Student: The target is a DUF192 domain-containing protein from Alphaproteobacteria.

Target sequence: MKNPSIFIFLIFFLTSDIYAGKLSNIKVFNSDGDYVSYEVEIVTSPEEQERGLMFRDKLKKKEGMLFIFDSPKKASFWMKNTLISLDLIYIKKNGLIDSIYRDLEPMSLKKIKSKSKVKAVLEIPGGDSKLYGINNNSFINIDMIEGN

Starting binder: RLVDDDDDAGKTPEQLALLEEEQEIDMGIGKEFNRQAEALSDLTEAILKDNPDLSEEEQEEVREEHRKTMRELEKEAWKQIDEVEEIYEELLQ

Predicted starting complex, target first:
Amino acid sequence: MKNPSIFIFLIFFLTSDIYAGKLSNIKVFNSDGDYVSYEVEIVTSPEEQERGLMFRDKLKKKEGMLFIFDSPKKASFWMKNTLISLDLIYIKKNGLIDSIYRDLEPMSLKKIKSKSKVKAVLEIPGGDSKLYGINNNSFINIDMIEGN
Amino acid sequence: RLVDDDDDAGKTPEQLALLEEEQEIDMGIGKEFNRQAEALSDLTEAILKDNPDLSEEEQEEVREEHRKTMRELEKEAWKQIDEVEEIYEELLQ
Repeated sequence: MKNPSIFIFLIFFLTSDIYAGKLSNIKVFNSDGDYVSYEVEIVTSPEEQERGLMFRDKLKKKEGMLFIFDSPKKASFWMKNTLISLDLIYIKKNGLIDSIYRDLEPMSLKKIKSKSKVKAVLEIPGGDSKLYGINNNSFINIDMIEGN
Repeated sequence: RLVDDDDDAGKTPEQLALLEEEQEIDMGIGKEFNRQAEALSDLTEAILKDNPDLSEEEQEEVREEHRKTMRELEKEAWKQIDEVEEIYEELLQ
């Protein structure tokens, strides 16, 4: 009797914007002046940062997550409950690279620590840093992204 | 994902086994959430496809309800993960 009404009222909406958090375009510059662009979810709250990319069974090409801290700190990350391989890039306040960890193993409980105080962390698909030439001479202008 | 750096000591074999057990349970919760999210997305897509004469406002109502339902599924999955984490934090003490 009310079957069609239940389906209509239970349904619903195919935009991912609210669901995926804030989306921003960022550029990662290499030493040659070339860059690669990423569409990133920006996560700034402790709850969002602790959740990270948990549950994600895929990450599209040139998509990622950018963690931005209120102030520079030594950070520790892991791959607990993370189903996909990631490259992890620790980024200093000035946008220079602190360290890059490549091809992180899904589900690993090993802690991955920054070497110095960092302002941001970029997570991208595993293998991308090698593919696009992102290395310790790369930089990201995070001032444009956060506005702080 | 971000984690507290309050334990630099190596873990015992028993502690590692508990963390692995927790992760197996969490993975099951995550897989079930992913299944439910895919099913919801498939249903929403079918409704919009089967009703091409909906106004833009009516289509937006469909999309808004999808977003609300998706958020509820996500909240339930996170609630289950948090409950499992609390149990295993107690066991690891």

Tutor: All structures and binding effects here are computed predictions, not measurements.

Student: The first candidate is V3I/L40E/E65K. Binder Val3 lies against target Ser76, Phe77, Trp78 and Lys111, while Leu40 and Glu65 lack stable contacts. Can I make these substitutions without losing binding?

Tutor: Yes, binding is predicted to hold steady, though no reliable pose emerges to explain why. The starting design remains the current lead.

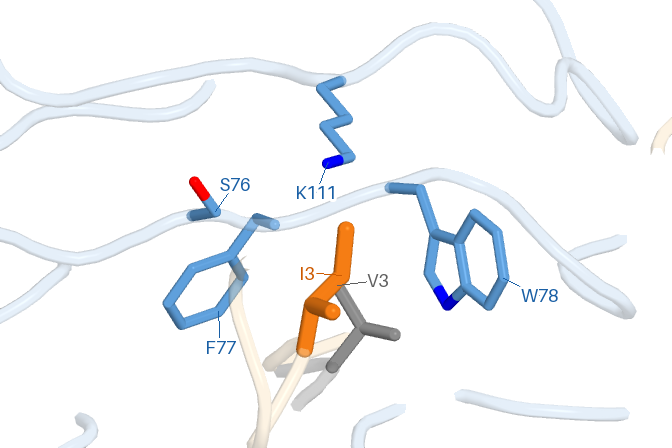
V3I beside target Ser76, Phe77, Trp78 and Lys111, with the old side chain gray, the new one orange and target residues blue. Throughout, dashed lines are the polar contacts of just the one model drawn; only those that persist from model to model count as bonds in the text.

Student: Binder Arg1 touches target Glu50, Arg51 and Met54, while Thr44 and Ile81 meet target Leu14 and Phe55, respectively. What is the impact of R1N/T44M/I81S?

Tutor: Predicted binding strength decreases. Three contact positions change together and the pose is uncertain, so the cause is unresolved.

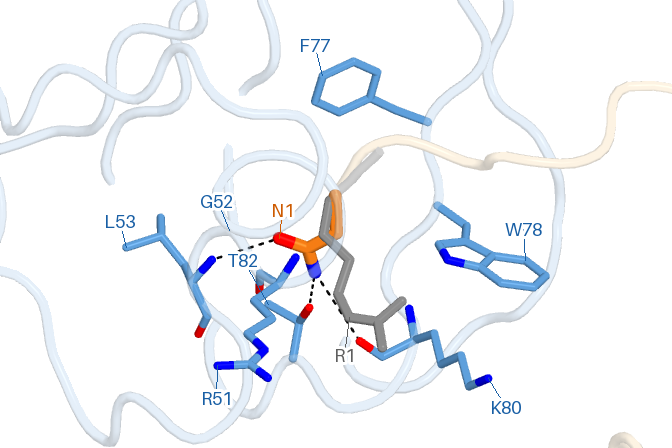
R1N near target Arg51, Trp78 and Lys80.

Student: Binder Leu2 nestles against target Gln49, Phe69 and Phe77, and Glu60 has no regular partner. Does L2N/E60D leave affinity intact?

Tutor: No, predicted affinity drops. There is no dependable pose, but polar asparagine may be a poor match for those aromatic rings.

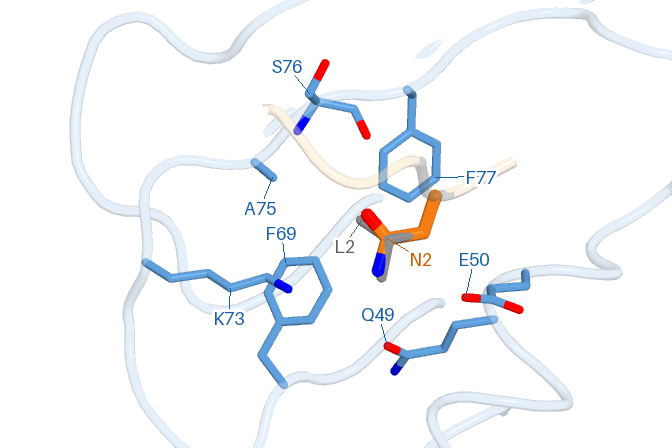
L2N near target Gln49, Phe69 and Phe77.

Student: V3R/V62L replaces the valine beside target Trp78 and Lys111, plus a helix valine without lasting contacts. How is the favorability of binding affected?

Tutor: It is predicted to go down. The placement is uncertain, though arginine could bring unwelcome positive charge near target Lys111.

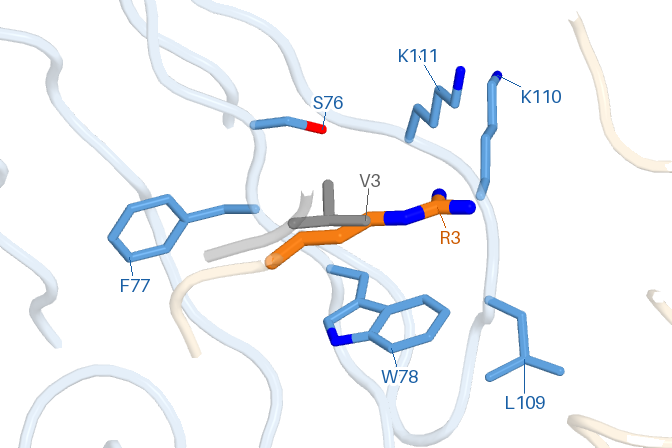
V3R near target Phe77, Trp78 and Lys111.

Student: R1F/S41A/E61N changes the arginine against target Glu50, Arg51 and Met54, and two helix residues without stable partners. Does it bind better?

Tutor: No, it is predicted to bind worse, with no trustworthy pose to show why. The current lead is still the starting design.

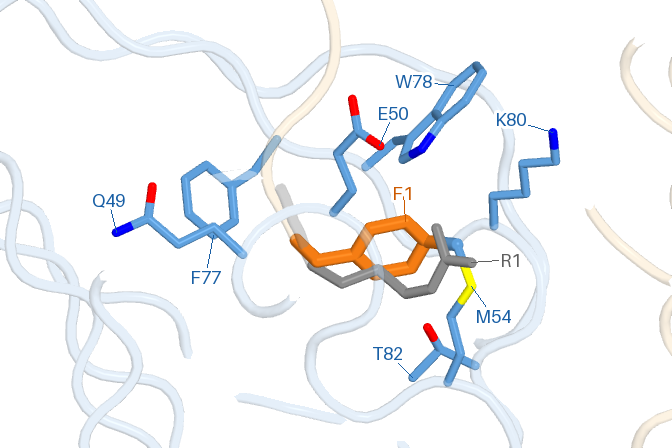
R1F near target Glu50, Met54 and Trp78.

Student: R1P/A9G/G30R replaces that same arginine. Binder Ala9, in the opening loop, has no consistent contact, and Gly30, in the first helix, grazes target Phe55. Can I make these without losing binding?

Tutor: Yes, predicted binding improves greatly, and this becomes the current lead. In a shifted pose, Pro1 rests against target Glu50, Arg51, Met54 and Trp78, keeping the backbone hydrogen bond to that tryptophan. Arg30 leans on target Phe55 and hydrogen-bonds to target Tyr19, while Gly9 stays unengaged. Proline may stiffen the binder's tip as arginine anchors the helix, but this candidate cannot separate their effects.

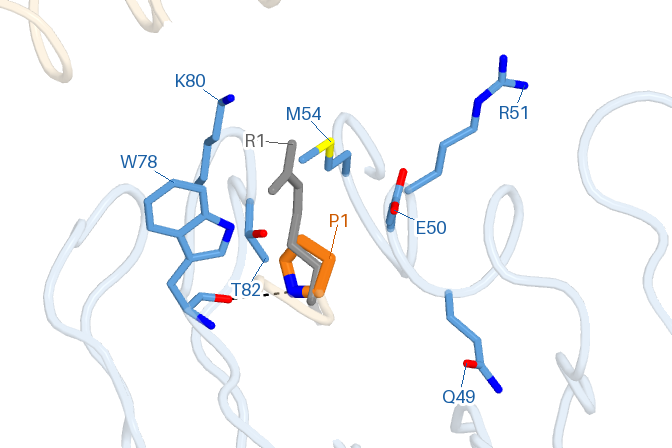
R1P among target Glu50, Arg51, Met54 and Trp78.

Student: Binder Glu45, in the first helix, makes no sustained contact. What is the impact of E45L?

Tutor: Predicted binding strength increases, so it joins the current lead. Leu45 reaches Leu10, Ile11 and Leu14 on a target helix, a greasy patch that probably suits leucine better than charged glutamate.

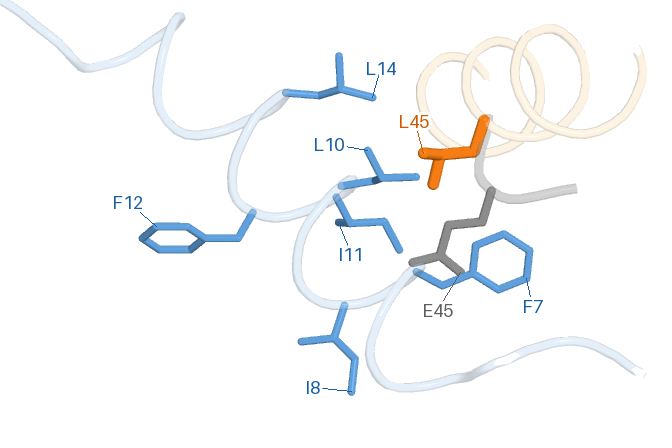
E45L beside target Phe7, Leu10, Ile11 and Leu14.

Student: Binder Asp5, in the loop, touches target Ala75 and Ser76. Does D5E leave affinity intact?

Tutor: Yes, predicted affinity is about the same, and the current lead stands. Glu5 only brushes the target, and a salt bridge to target Lys111 passes from binder Asp6 to Asp7. The loop's acidic residues seem able to cover for one another.

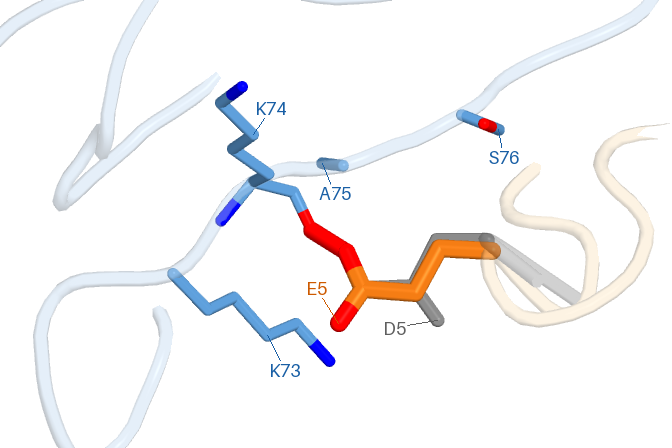
D5E near target Lys74, Ala75 and Ser76.

Student: Binder Gln23, in the first helix, hydrogen-bonds to the backbone of target Asn81 and Met107. How does Q23M affect the favorability of binding?

Tutor: It goes down in the prediction, so Gln23 stays. Met23 touches target Lys80, Met107 and Leu109, but the pose moves and several loop contacts with target Lys111 disappear. Nonpolar packing apparently cannot replace the amide's hydrogen bonds.

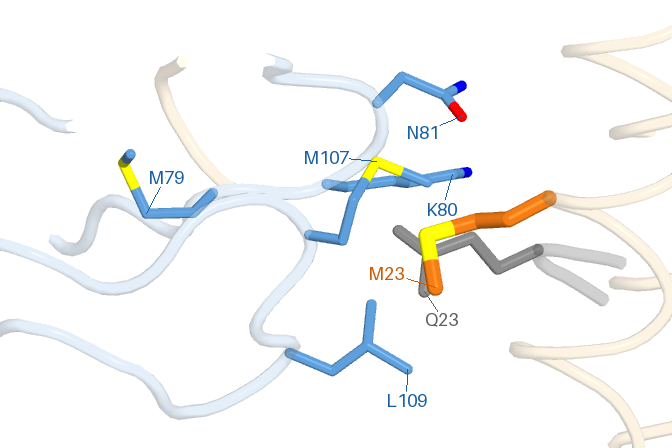
Q23M near target Lys80, Asn81, Met107 and Leu109.

Student: Binder Val3 pairs with the backbone of target Ser76, and Asp4's backbone bonds to target Lys111. Does V3L/D4N bind better?

Tutor: No, predicted binding stays about the same, and the pair is not kept. Leu3 reproduces valine's contacts, while Asn4 hydrogen-bonds to target Glu50 instead of Lys111, perhaps an even trade.

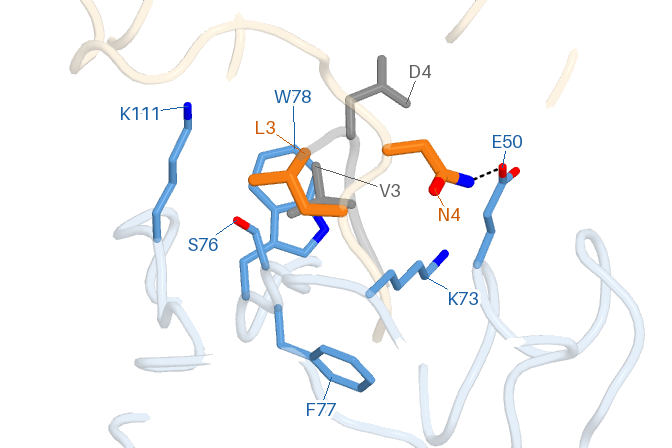
V3L/D4N near target Glu50, Ser76, Trp78 and Lys111.

Student: V3L/K11F changes that valine and binder Lys11, a loop residue near the similarly charged target Lys111. Can I make both without losing binding?

Tutor: Yes, binding is expected to improve, and both enter the current lead. Leu3 keeps the same partners, and Phe11 settles against target Trp78 and Lys111. Swapping charge repulsion for aromatic packing is a plausible reason, although K11F is not tested alone and nearby loop contacts also rearrange.

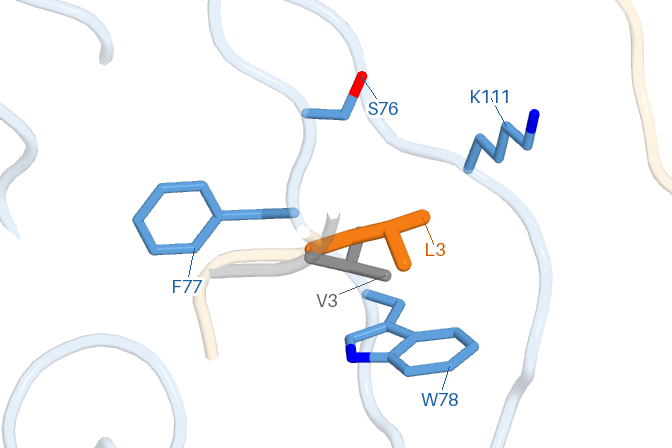
V3L beside target Ser76, Phe77, Trp78 and Lys111.

Student: Binder Glu20 touches target Leu109, and Leu45 now covers target Phe7, Leu10, Ile11 and Leu14. What is the impact of E20Y/L45Y?

Tutor: Predicted binding strength is essentially unaffected, so the current lead stays. Tyr20 still meets target Leu109, while Tyr45 retains only target Leu10. The contacts do not explain why this reduced packing is tolerated.

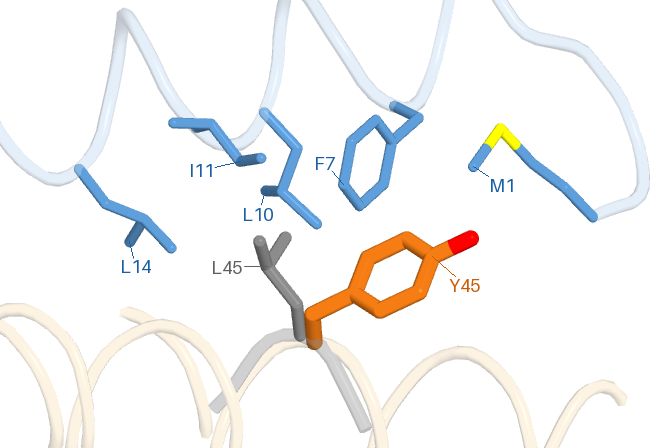
L45Y near target Phe7, Leu10, Ile11 and Leu14.

Student: Binder Pro1 sits against target Glu50, Arg51, Met54, Trp78 and Met79, and Asp26 hydrogen-bonds to target Asn81. Does P1K/D26L leave affinity intact?

Tutor: No, computed affinity drops, and neither is kept. The binder shifts, Lys1 lies near the positive target Lys80, and Leu26 touches target Phe55 and Asn81 without the hydrogen bond. Either the repulsion or the missing bond could contribute.

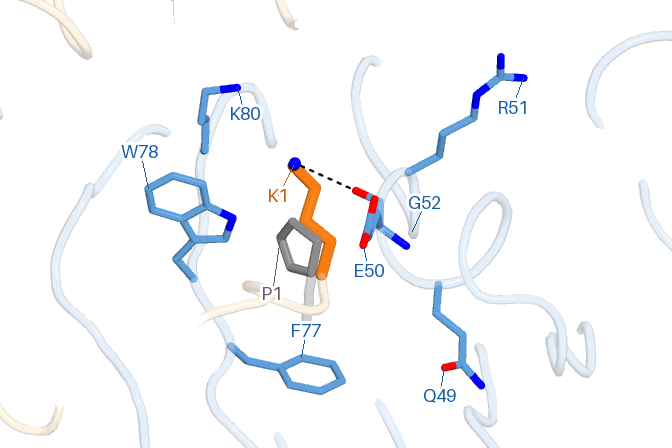
P1K near target Glu50, Arg51, Trp78 and Lys80.

Student: P1R alone swaps that same proline for the original arginine. How is the favorability of binding affected?

Tutor: It is predicted to go down, which shows that proline itself contributes. Arg1 hydrogen-bonds to the backbone of target Glu50 and Lys80, but also approaches that lysine's charge. A compact, rigid ring probably suits this site better despite making fewer hydrogen bonds.

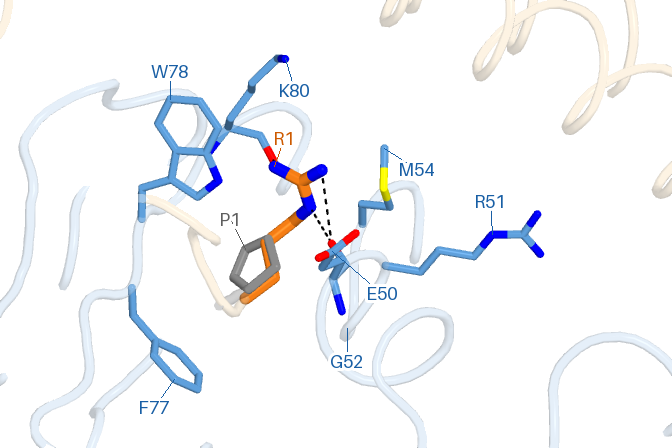
P1R near target Glu50, Met54, Trp78 and Lys80.

Student: Binder Leu2 and Leu3 pair with the backbone of target Gln49 and Ser76 and both touch target Phe77, while Leu45 covers the greasy helix patch. Does L2W/L3E/L45Y bind better?

Tutor: No, modelled binding is worse. In the altered pose both backbone bonds vanish: Trp2 only skims target Ser76 and Phe77, Glu3 meets target Lys73, and Tyr45 has no lasting contact. Bulk at position 2 or charge at position 3 may dislodge the loop, though no substitution is isolated.

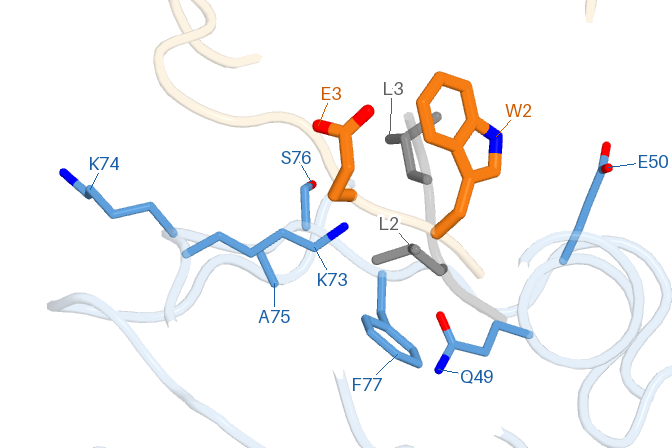
L2W/L3E near target Gln49, Lys73, Ser76 and Phe77.

Student: Which design comes out best overall?

Tutor: The one carrying R1P/V3L/A9G/K11F/G30R/E45L. It is predicted to bind far better than the start, with a confidently modelled interface.

Final binder: PLLDDDDDGGFTPEQLALLEEEQEIDMGIRKEFNRQAEALSDLTLAILKDNPDLSEEEQEEVREEHRKTMRELEKEAWKQIDEVEEIYEELLQ

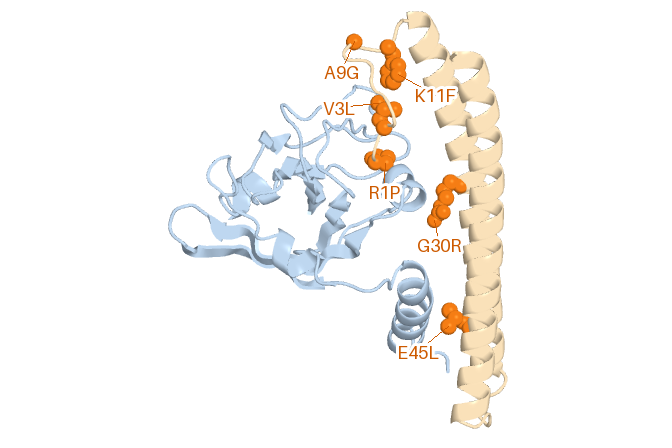
The final complex, with the target pale blue, the binder pale orange and side chains that differ from the start as orange spheres.

Student: What does this target want from a binder?

Tutor: In the opening loop, the predictions favor proline at position 1 and aliphatic side chains at 2 and 3, whose backbones bond to target Trp78, Gln49 and Ser76, respectively. The best design also places aromatic Phe11 against target Trp78 and acidic residues near target Lys111 and Lys113.

Along the first helix, they favor Gln23's amide for bonding to the target backbone, and leucine over glutamate at 45 for the nonpolar patch. Asp26 and Arg30 add hydrogen bonds to target Asn81 and Tyr19, though their individual value is untested.

The predictions argue against arginine at position 1 and methionine at 23. Less certainly, since the evidence comes from combined substitutions, they disfavor lysine, asparagine or phenylalanine at 1, polar or very bulky residues at 2, and either charge at 3.